Antibody Fv design against a bacterial HTH cro/C1-type domain-containing protein

The target is a bacterial HTH cro/C1-type domain-containing protein: MYLPRLRDLREDHDMTQAQIAAILGIDQRVYSIYETGKRDIPLPHLVTLADYYKVSTDYLLGREKS

The starting Fv, with heavy chain (HC) and light chain (LC) each numbered sequentially: VH: QVQLVQSGAEVKKPGASVKVSCETSGYTFTGYYISWVRQAPGHGLEWMGWISPFLGRTNYAQKLQGRVTMTTDTSTSTAYMELRSLRSDDTAVYYCARDYDDDTDEIYWGQGTLVTVSS VL: DIQMTQSPSSVSASVGDRVTITCRASQGISNVLAWFQHKPGKAPKLLIYAASNLASGVPSRFSGSGSGTDFTLTISSLQPEDFATYYCQQGYELTLTFGQGTRLEIK

Co-folded model of the target and the binder:
Amino acid sequence: MYLPRLRDLREDHDMTQAQIAAILGIDQRVYSIYETGKRDIPLPHLVTLADYYKVSTDYLLGREKS
Amino acid sequence: QVQLVQSGAEVKKPGASVKVSCETSGYTFTGYYISWVRQAPGHGLEWMGWISPFLGRTNYAQKLQGRVTMTTDTSTSTAYMELRSLRSDDTAVYYCARDYDDDTDEIYWGQGTLVTVSS
Amino acid sequence: DIQMTQSPSSVSASVGDRVTITCRASQGISNVLAWFQHKPGKAPKLLIYAASNLASGVPSRFSGSGSGTDFTLTISSLQPEDFATYYCQQGYELTLTFGQGTRLEIK
């Protein structure tokens, strides 16, 4: 599932894929496969990013506008 | 012009430690992982581990757990790899690299550091 | 750790030949596989990432394919500078692993 808000939020915060991967505790290439939608992001990581960006998980999933 | 410059060759005795430096320039140091890879004579490439300069988070190859420490100094944009309790089979060329991902389709390597372990 | 097994261990070929090297992962790694070229005295060079994407500055005679456990690097027409050792690397899990390498020699 492609979740464009993951890339949008990361770029809005001027962060690299490696910096987000470090927050999640994973390899930067693994984060790349989540962000490009080639593999679904695990729920624990989705929750961590929602907390980090201070948005809802529904926002990240595209089910909520902000 | 991304550049990684490693410290010079070292000769060590078994049981000693070595610390190889990797000074980076031309990019935002905290923006990418640094990986360490080595190649022993007559052998293939071996991934040793990576470090995030952003959070200091590390991950090491299982075979090296307990003997390797990777660190960074953001004030000098330099990564370090220390290998302890050296054995003769740790003789290798050691490389640092700025890792690649989907946004970065290019990996940049240091020039390599020969570490020779002999009695 | 995910084990990466390359085949063949070495290959003799002539300039102009088509060469195929394979890499098999011990478990599924999606497309998170890279191919590197390594020549003595030089740092390794990234050729292919994400199984099939050509890295910057790499000639189009190099191509990669595969997904899951089975991956292939193809050189469509060998050039003199292509004689080297080739490694696959998985980056799917926390610990990265290289294949054992395939040495491509002039016939």
């Amino acid at each position: 599932m492609y979740l464009p808000r993951l890339r949008d939020l990361r770029e809005d915060h001027d962060m690299t894929q490696a910096q987000i991967a470090a927050i999640l505790g994973i390899d930067q290439r693994v984060y790349s496969i989540y962000e490009t939608g080639k593999r679904d992001i695990p729920l624990p990581h989705l929750v961590t990013l929602a907390d980090y960006y201070k948005v809802s998980t529904d926002y990240l999933l595209g089910r909520e506008k902000s | 012009q991304v550049q990684l410059v490693q410290s010079g060759a070292e000769v060590k005795k078994p049981g000693a430690s070595v610390k190889v430096s990797c000074e980076t320039s031309g990019y935002t140091f905290t923006g990418y992982y640094i990986s360490w890879v080595r190649q022993a004579p007559g052998h293939g490439l071996e991934w040793m581990g990576w470090i995030s300069p952003f959070l200091g988070r590390t991950n090491y190859a299982q075979k090296l757990q307990g003997r390797v420490t990777m660190t960074t100094d953001t004030s000098t944009s330099t990564a370090y790899m220390e290998l302890r309790s050296l054995r003769s089979d740790d003789t290798a060329v050691y490389y640092c690299a700025r890792d690649y991902d989907d946004d970065t389709d290019e990996i940049y390597w240091g020039q390599g550091t020969l570490v020779t372990v002999s009695s | 750790d995910i084990q990466m097994t390359q085949s063949p261990s070495s290959v003799s070929a002539s300039v102009g030949d088509r060469v195929t090297i394979t890499c098999r992962a011990s478990q599924g790694i999606s497309n998170v596989l890279a191919w590197f070229q390594h020549k003595p005295g030089k740092a390794p060079k990234l050729l292919i990432y994400a199984a099939s994407n050509l890295a910057s500055g790499v000639p189009s005679r190099f191509s990669g394919s595969g997904s899951g456990t089975d991956f292939t690097l193809t050189i469509s027409s060998l050039q003199p500078e292509d004689f080297a050792t080739y490694y696959c690397q998985q980056g799917y899990e926390l610990t990265l692993t290289f294949g054992q390498g395939t040495r491509l020699e002039i016939k």

All structures and binding effects here are computed predictions that only experiments could confirm.

1. HC Y33Q and HC Y100P, made with the starting Fv as the template, leave the modelled interaction much weaker. HC Y33 lies against target A18, A21, A22, D27 and Q28 and hydrogen-bonds to the target backbone, while the HC Y100 backbone bonds to target Q28. The mutant cannot be placed reliably, so its contacts are unknown. Losing the ring at HC 33 or constraining the loop with proline could each be responsible.

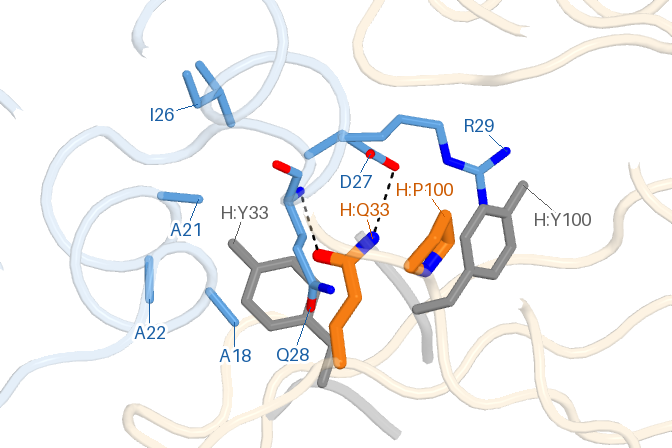
HC Y33Q and HC Y100P, with old side chains in gray, new ones in orange and target residues, including A22, Q28 and R29, in blue. The close-ups each come from a single predicted structure, whose polar contacts are dashed; only those that persist from model to model count as bonds in the text.

2. With HC D101F and HC D103Y, the modelled interaction gets far weaker. In the template, HC D101 hydrogen-bonds to target Q28, and HC D103 forms salt bridges with target R7 and R10. No dependable binding geometry emerges for this design, but bulky, uncharged rings are plausibly poor substitutes beside these polar partners.

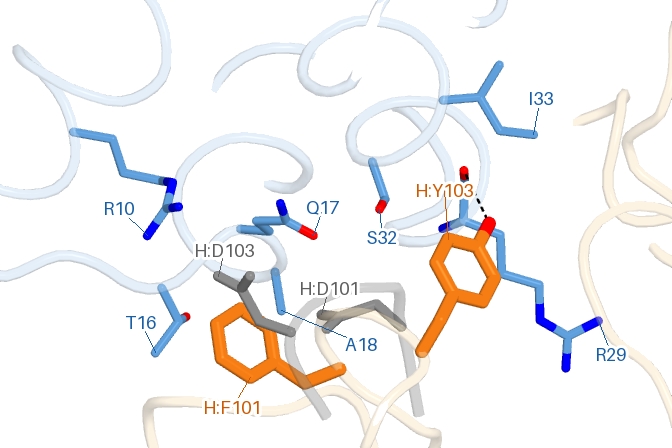
HC D101F and HC D103Y with target R10, Q17, R29 and S32.

3. Pairing HC Y33I with HC F54Y greatly weakens the modelled interaction. Isoleucine touches only target Q28 and has no hydroxyl to bond with the backbone of target A22 and I26. HC Y54 still covers target M15, Q19 and I23, as phenylalanine does, so HC 33 is the likelier source of the loss, though neither mutation is tested alone.

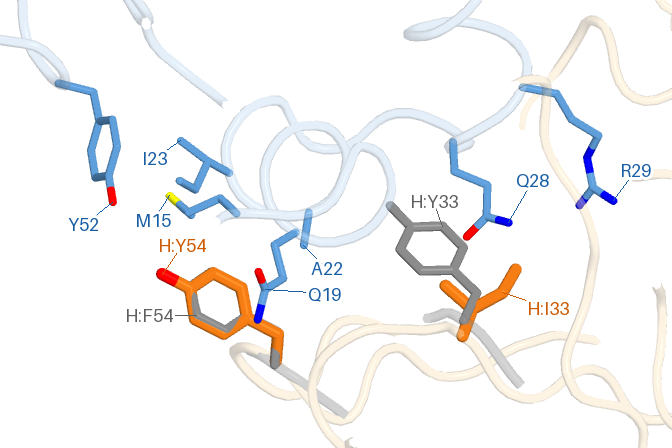
HC Y33I and HC F54Y with target M15, Q19, I23 and Q28.

4. HC D103Q with LC E93N gives a weaker modelled interaction. Glutamine removes a negative charge near target E35, but exchanges the salt bridges to target R7 and R10 for a hydrogen bond to R10. LC N93 gains only a glancing contact with target D27. The lost charge pairing may outweigh the relief from repulsion.

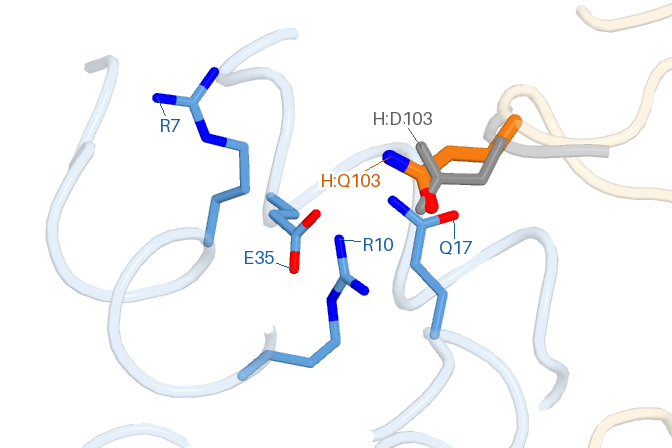
HC D103Q with target R7, R10, Q17 and E35.

5. HC W50K leaves the modelled interaction essentially unchanged. Tryptophan rests on target I26 and D27 and hydrogen-bonds to D27. Lysine forms a salt bridge with that aspartate, but sits near the positive target R29, and HC Y33 loses its bonds to the backbone of target A22 and I26. Gains and losses appear to cancel, and the template keeps tryptophan.

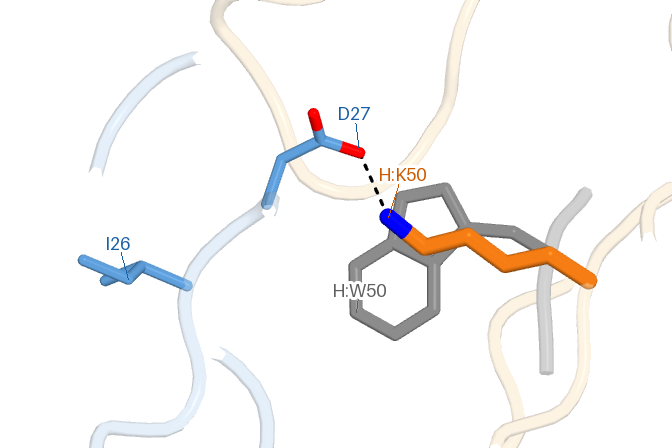
HC W50K with target I26 and D27.

6. With LC G91S, the modelled interaction gets stronger. Glycine only grazes target D27, R29 and V30, whereas serine packs against R29. A small side chain probably fills spare room beside this arginine, which already pairs with HC D99. This design becomes the template.

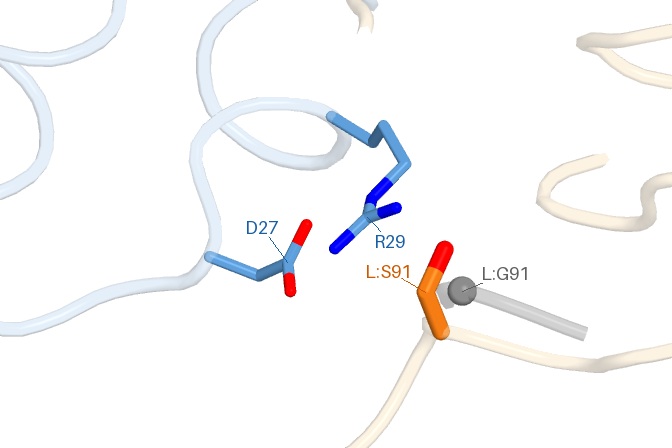
LC G91S with target D27 and R29.

7. HC G31A and LC N31Y together strengthen the modelled interaction. HC A31 keeps the backbone hydrogen bond to target T16, while LC Y31 gives up the asparagine's faint contacts with target I33 and K38. The contacts do not explain the gain. Both mutations enter the template.

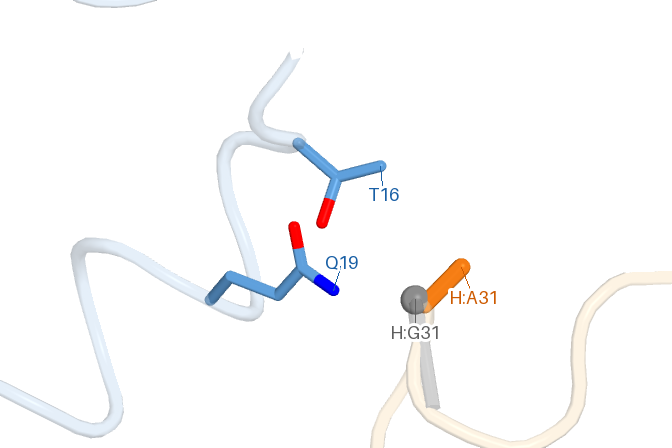
HC G31A with target T16 and Q19.

8. Combining LC Y92L and LC L96Y makes the modelled interaction weaker. LC L92 still lies against target R39 but cannot replace the tyrosine's hydrogen bond to it. LC Y96 packs and hydrogen-bonds with target D27, which leucine hardly reaches. The lost bond to target R39 may matter more, or the larger ring at LC 96 may carry its own cost.

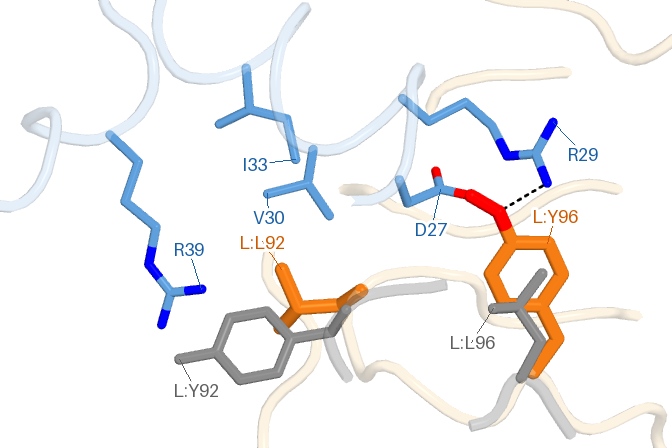
LC Y92L and LC L96Y with target D27, R29 and R39.

9. After HC D103E, the modelled interaction is about as strong as before. Either acid forms a salt bridge with target R10, rests on Q17 and lies near E35; the longer glutamate also approaches the negative target E11. Extra length seems tolerated when the charge is kept. Aspartate stays in the template.

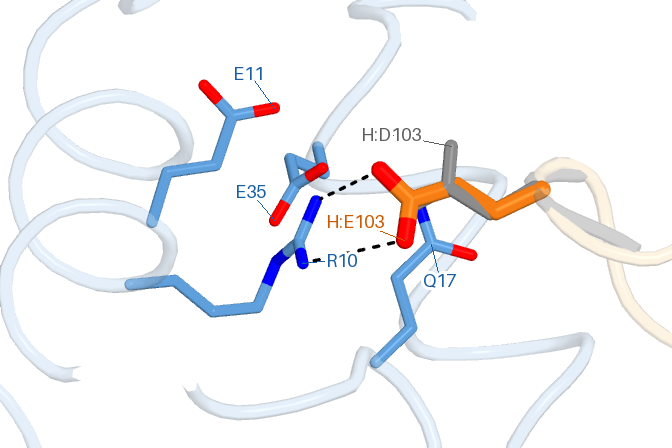
HC D103E with target R10, E11, Q17 and E35.

10. HC S52G plus HC D102V weakens the modelled interaction sharply. Glycine loses a marginal contact with target A22. Valine touches target S32 but lacks the aspartate's backbone hydrogen bond to it and its packing against target T36. HC Y33 also loses target A21, and HC W50 loses target I26, suggesting a shift that spreads beyond the mutated sites.

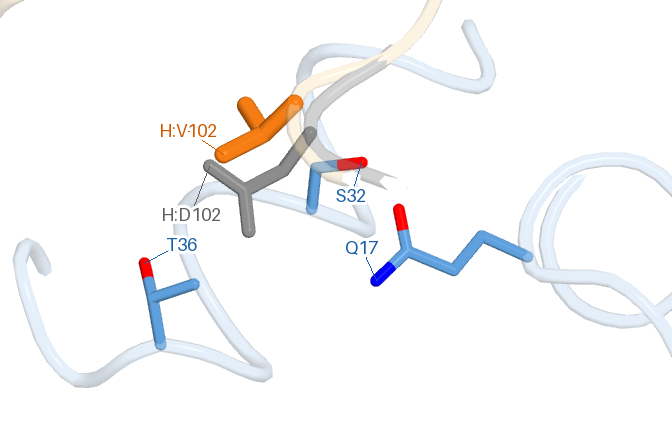
HC D102V with target Q17, S32 and T36.

11. The design carrying HC Y33H and LC L94G has a much weaker modelled interaction. Histidine hydrogen-bonds to the backbone of target A18, but loses the tyrosine's hold on target A21, A22 and I26. Glycine removes a light touch on target G25 and I26. The shorter ring apparently cannot span the same site, though the LC mutation may contribute.

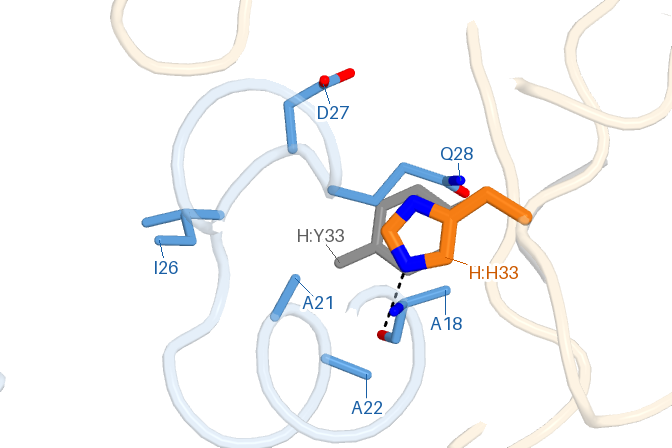
HC Y33H with target A18, A21, A22 and I26.

12. With HC Y33M and HC R57M, the modelled interaction becomes far weaker. In the template, HC Y33 bonds to the backbone of target A21, A22 and I26, and HC R57 to that of target A22 and I23. The methionines keep some packing, HC M33 against target D27 and Q28 and HC M57 against target G25, but none of these bonds. Flexible hydrophobic side chains seem insufficient for this pair.

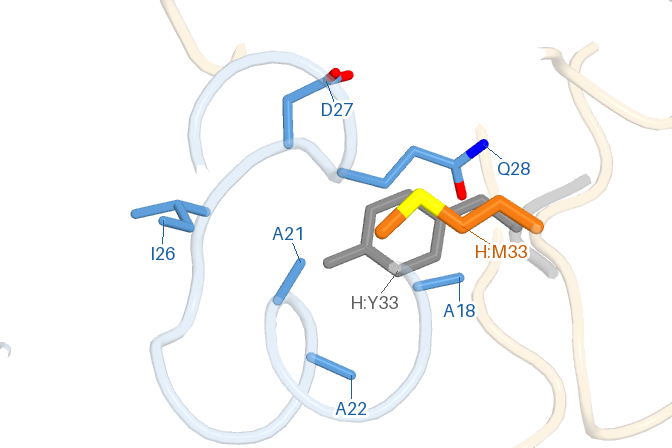
HC Y33M with target A21, A22, I26, D27 and Q28.

13. HC R57I and LC L96N make the modelled interaction stronger. Isoleucine gives up the arginine's bonds to the target backbone and only brushes target A22. Asparagine turns the leucine's faint contacts with target D27 and R29 into hydrogen bonds, and the HC Y100 backbone gains a bond to target R29. An amide both donates and accepts, which plausibly suits this acid and base, although neither mutation is isolated. Both join the template.

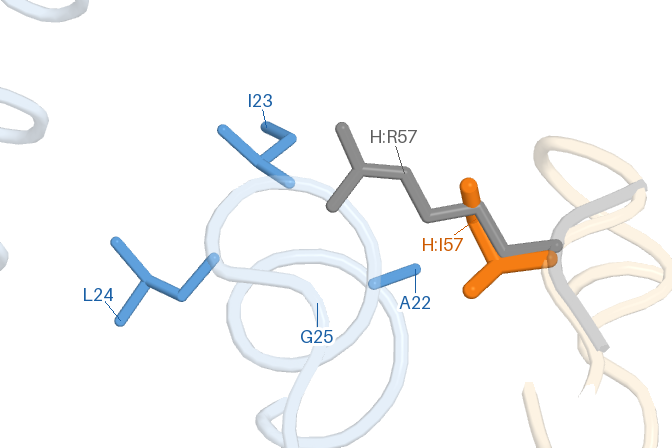
HC R57I with target A22, I23, L24 and G25.

14. Introducing HC W50V and LC S91P weakens the modelled interaction greatly. Valine falls short of target I26 and D27, losing the tryptophan's packing and hydrogen bond. Proline still touches target R29, but lacks the hydrogen bond that LC S91 makes to it in the current template. Unlike the tolerated lysine, valine at HC 50 offers target D27 nothing, which may explain part of the drop.

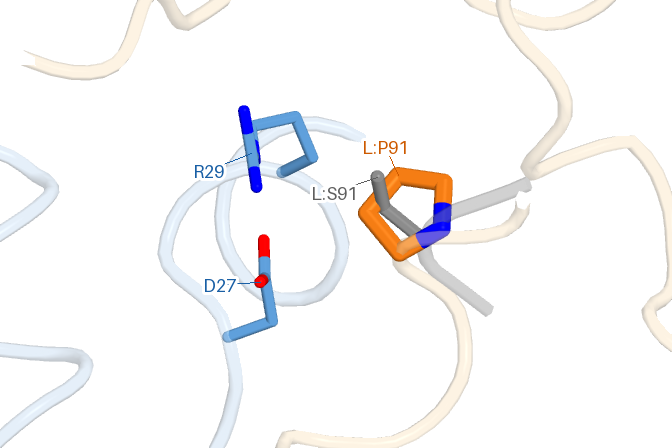
LC S91P with target D27 and R29.

15. HC F54Q together with HC L55I yields a much weaker modelled interaction. Glutamine keeps the contact with target Q19 but loses M15 and I23, and isoleucine keeps target A22 but also loses I23. Uncovering this hydrophobic patch is the probable cause, and even a leucine isomer may have the wrong shape for it.

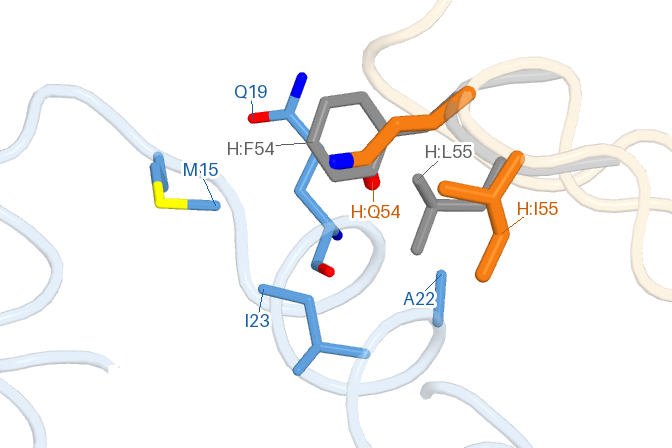
HC F54Q and HC L55I with target M15, Q19, A22 and I23.

16. With HC N59R and HC Y100R, the modelled interaction gets weaker. HC R59 adds a hydrogen bond to the backbone of target G25, where asparagine has no lasting contact. HC R100, however, brings positive charge beside target R29 and loses the backbone bond to it, while HC D101 loses its bond to target Q28. Repulsion may be unsettling the loop.

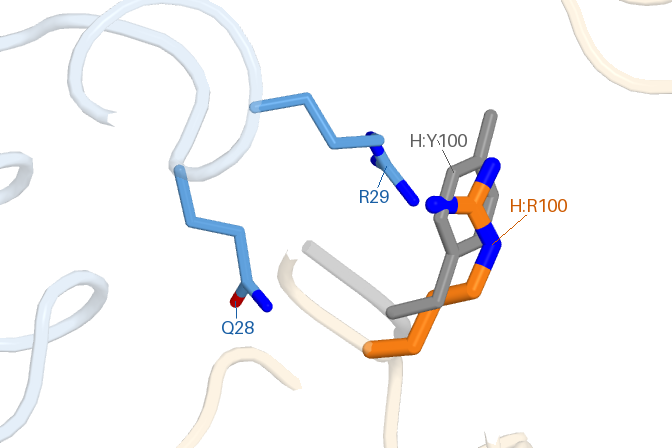
HC Y100R with target Q28 and R29.

17. HC Y33E and LC Y92L weaken the modelled interaction. Glutamate puts negative charge near target D27 and no longer reaches target A18, A21, A22 or I26. Leucine loses the hydrogen bond to target R39 and most of the packing there. LC N96 also loses its bonds to target D27 and R29, so the cost is probably spread over several sites.

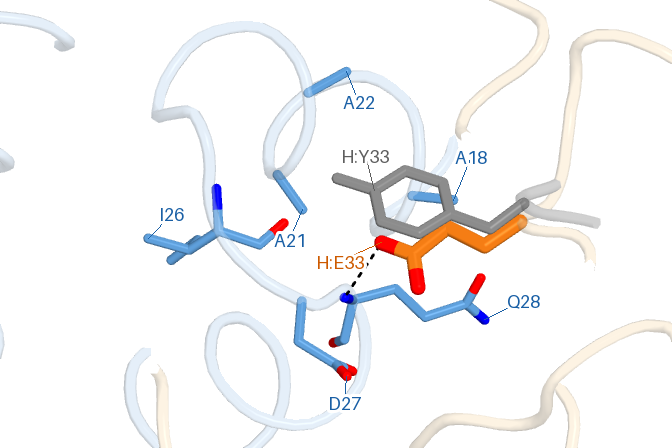
HC Y33E with target A18, A22, D27 and Q28.

The best design is design 13, carrying HC G31A, HC R57I, LC N31Y, LC G91S and LC L96N. Its interface is confidently predicted, and its modelled interaction is much stronger than that of the starting Fv.

Its sequence: VH: QVQLVQSGAEVKKPGASVKVSCETSGYTFTAYYISWVRQAPGHGLEWMGWISPFLGITNYAQKLQGRVTMTTDTSTSTAYMELRSLRSDDTAVYYCARDYDDDTDEIYWGQGTLVTVSS VL: DIQMTQSPSSVSASVGDRVTITCRASQGISYVLAWFQHKPGKAPKLLIYAASNLASGVPSRFSGSGSGTDFTLTISSLQPEDFATYYCQQSYELTNTFGQGTRLEIK

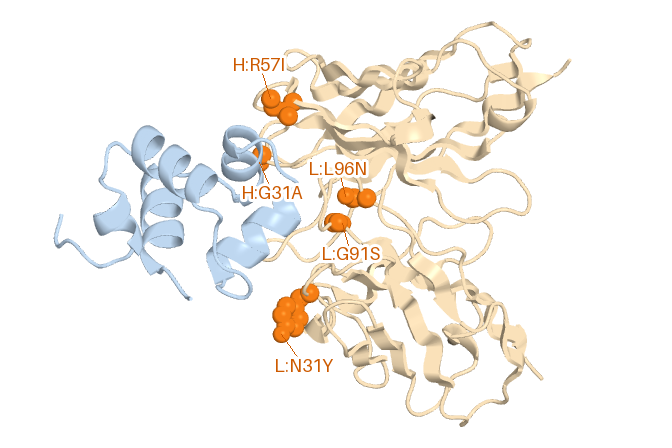
The whole final complex, with the target in pale blue, the Fv in pale orange and side chains that differ from the start as orange spheres.

The predictions favor a binder that surrounds target D27, Q28 and R29 with complementary polar groups. Tyrosine at HC 33 supplies both broad packing and bonds to the target backbone; every design replacing it fares worse, though each carries another mutation. HC 50 appears to need a partner for target D27, either tryptophan or lysine. HC D99 pairs with target R29 and HC D101 bonds to target Q28, while small polar side chains suit the LC side: serine at 91, which helps alone, and probably asparagine at 96.

Around this center, the predictions favor hydrophobic cover for target M15 and I23 from HC F54 and L55, an acid at HC 103 facing target R10, HC D102 beside target S32 and T36, and a hydrogen-bonding tyrosine at LC 92 for target R39. They argue against like charges facing target D27 from HC 33 or target R29 from HC 100, against replacing the HC 101 to 103 aspartates with aromatic or hydrophobic residues, and against giving up hydrogen bonds at the center for packing alone.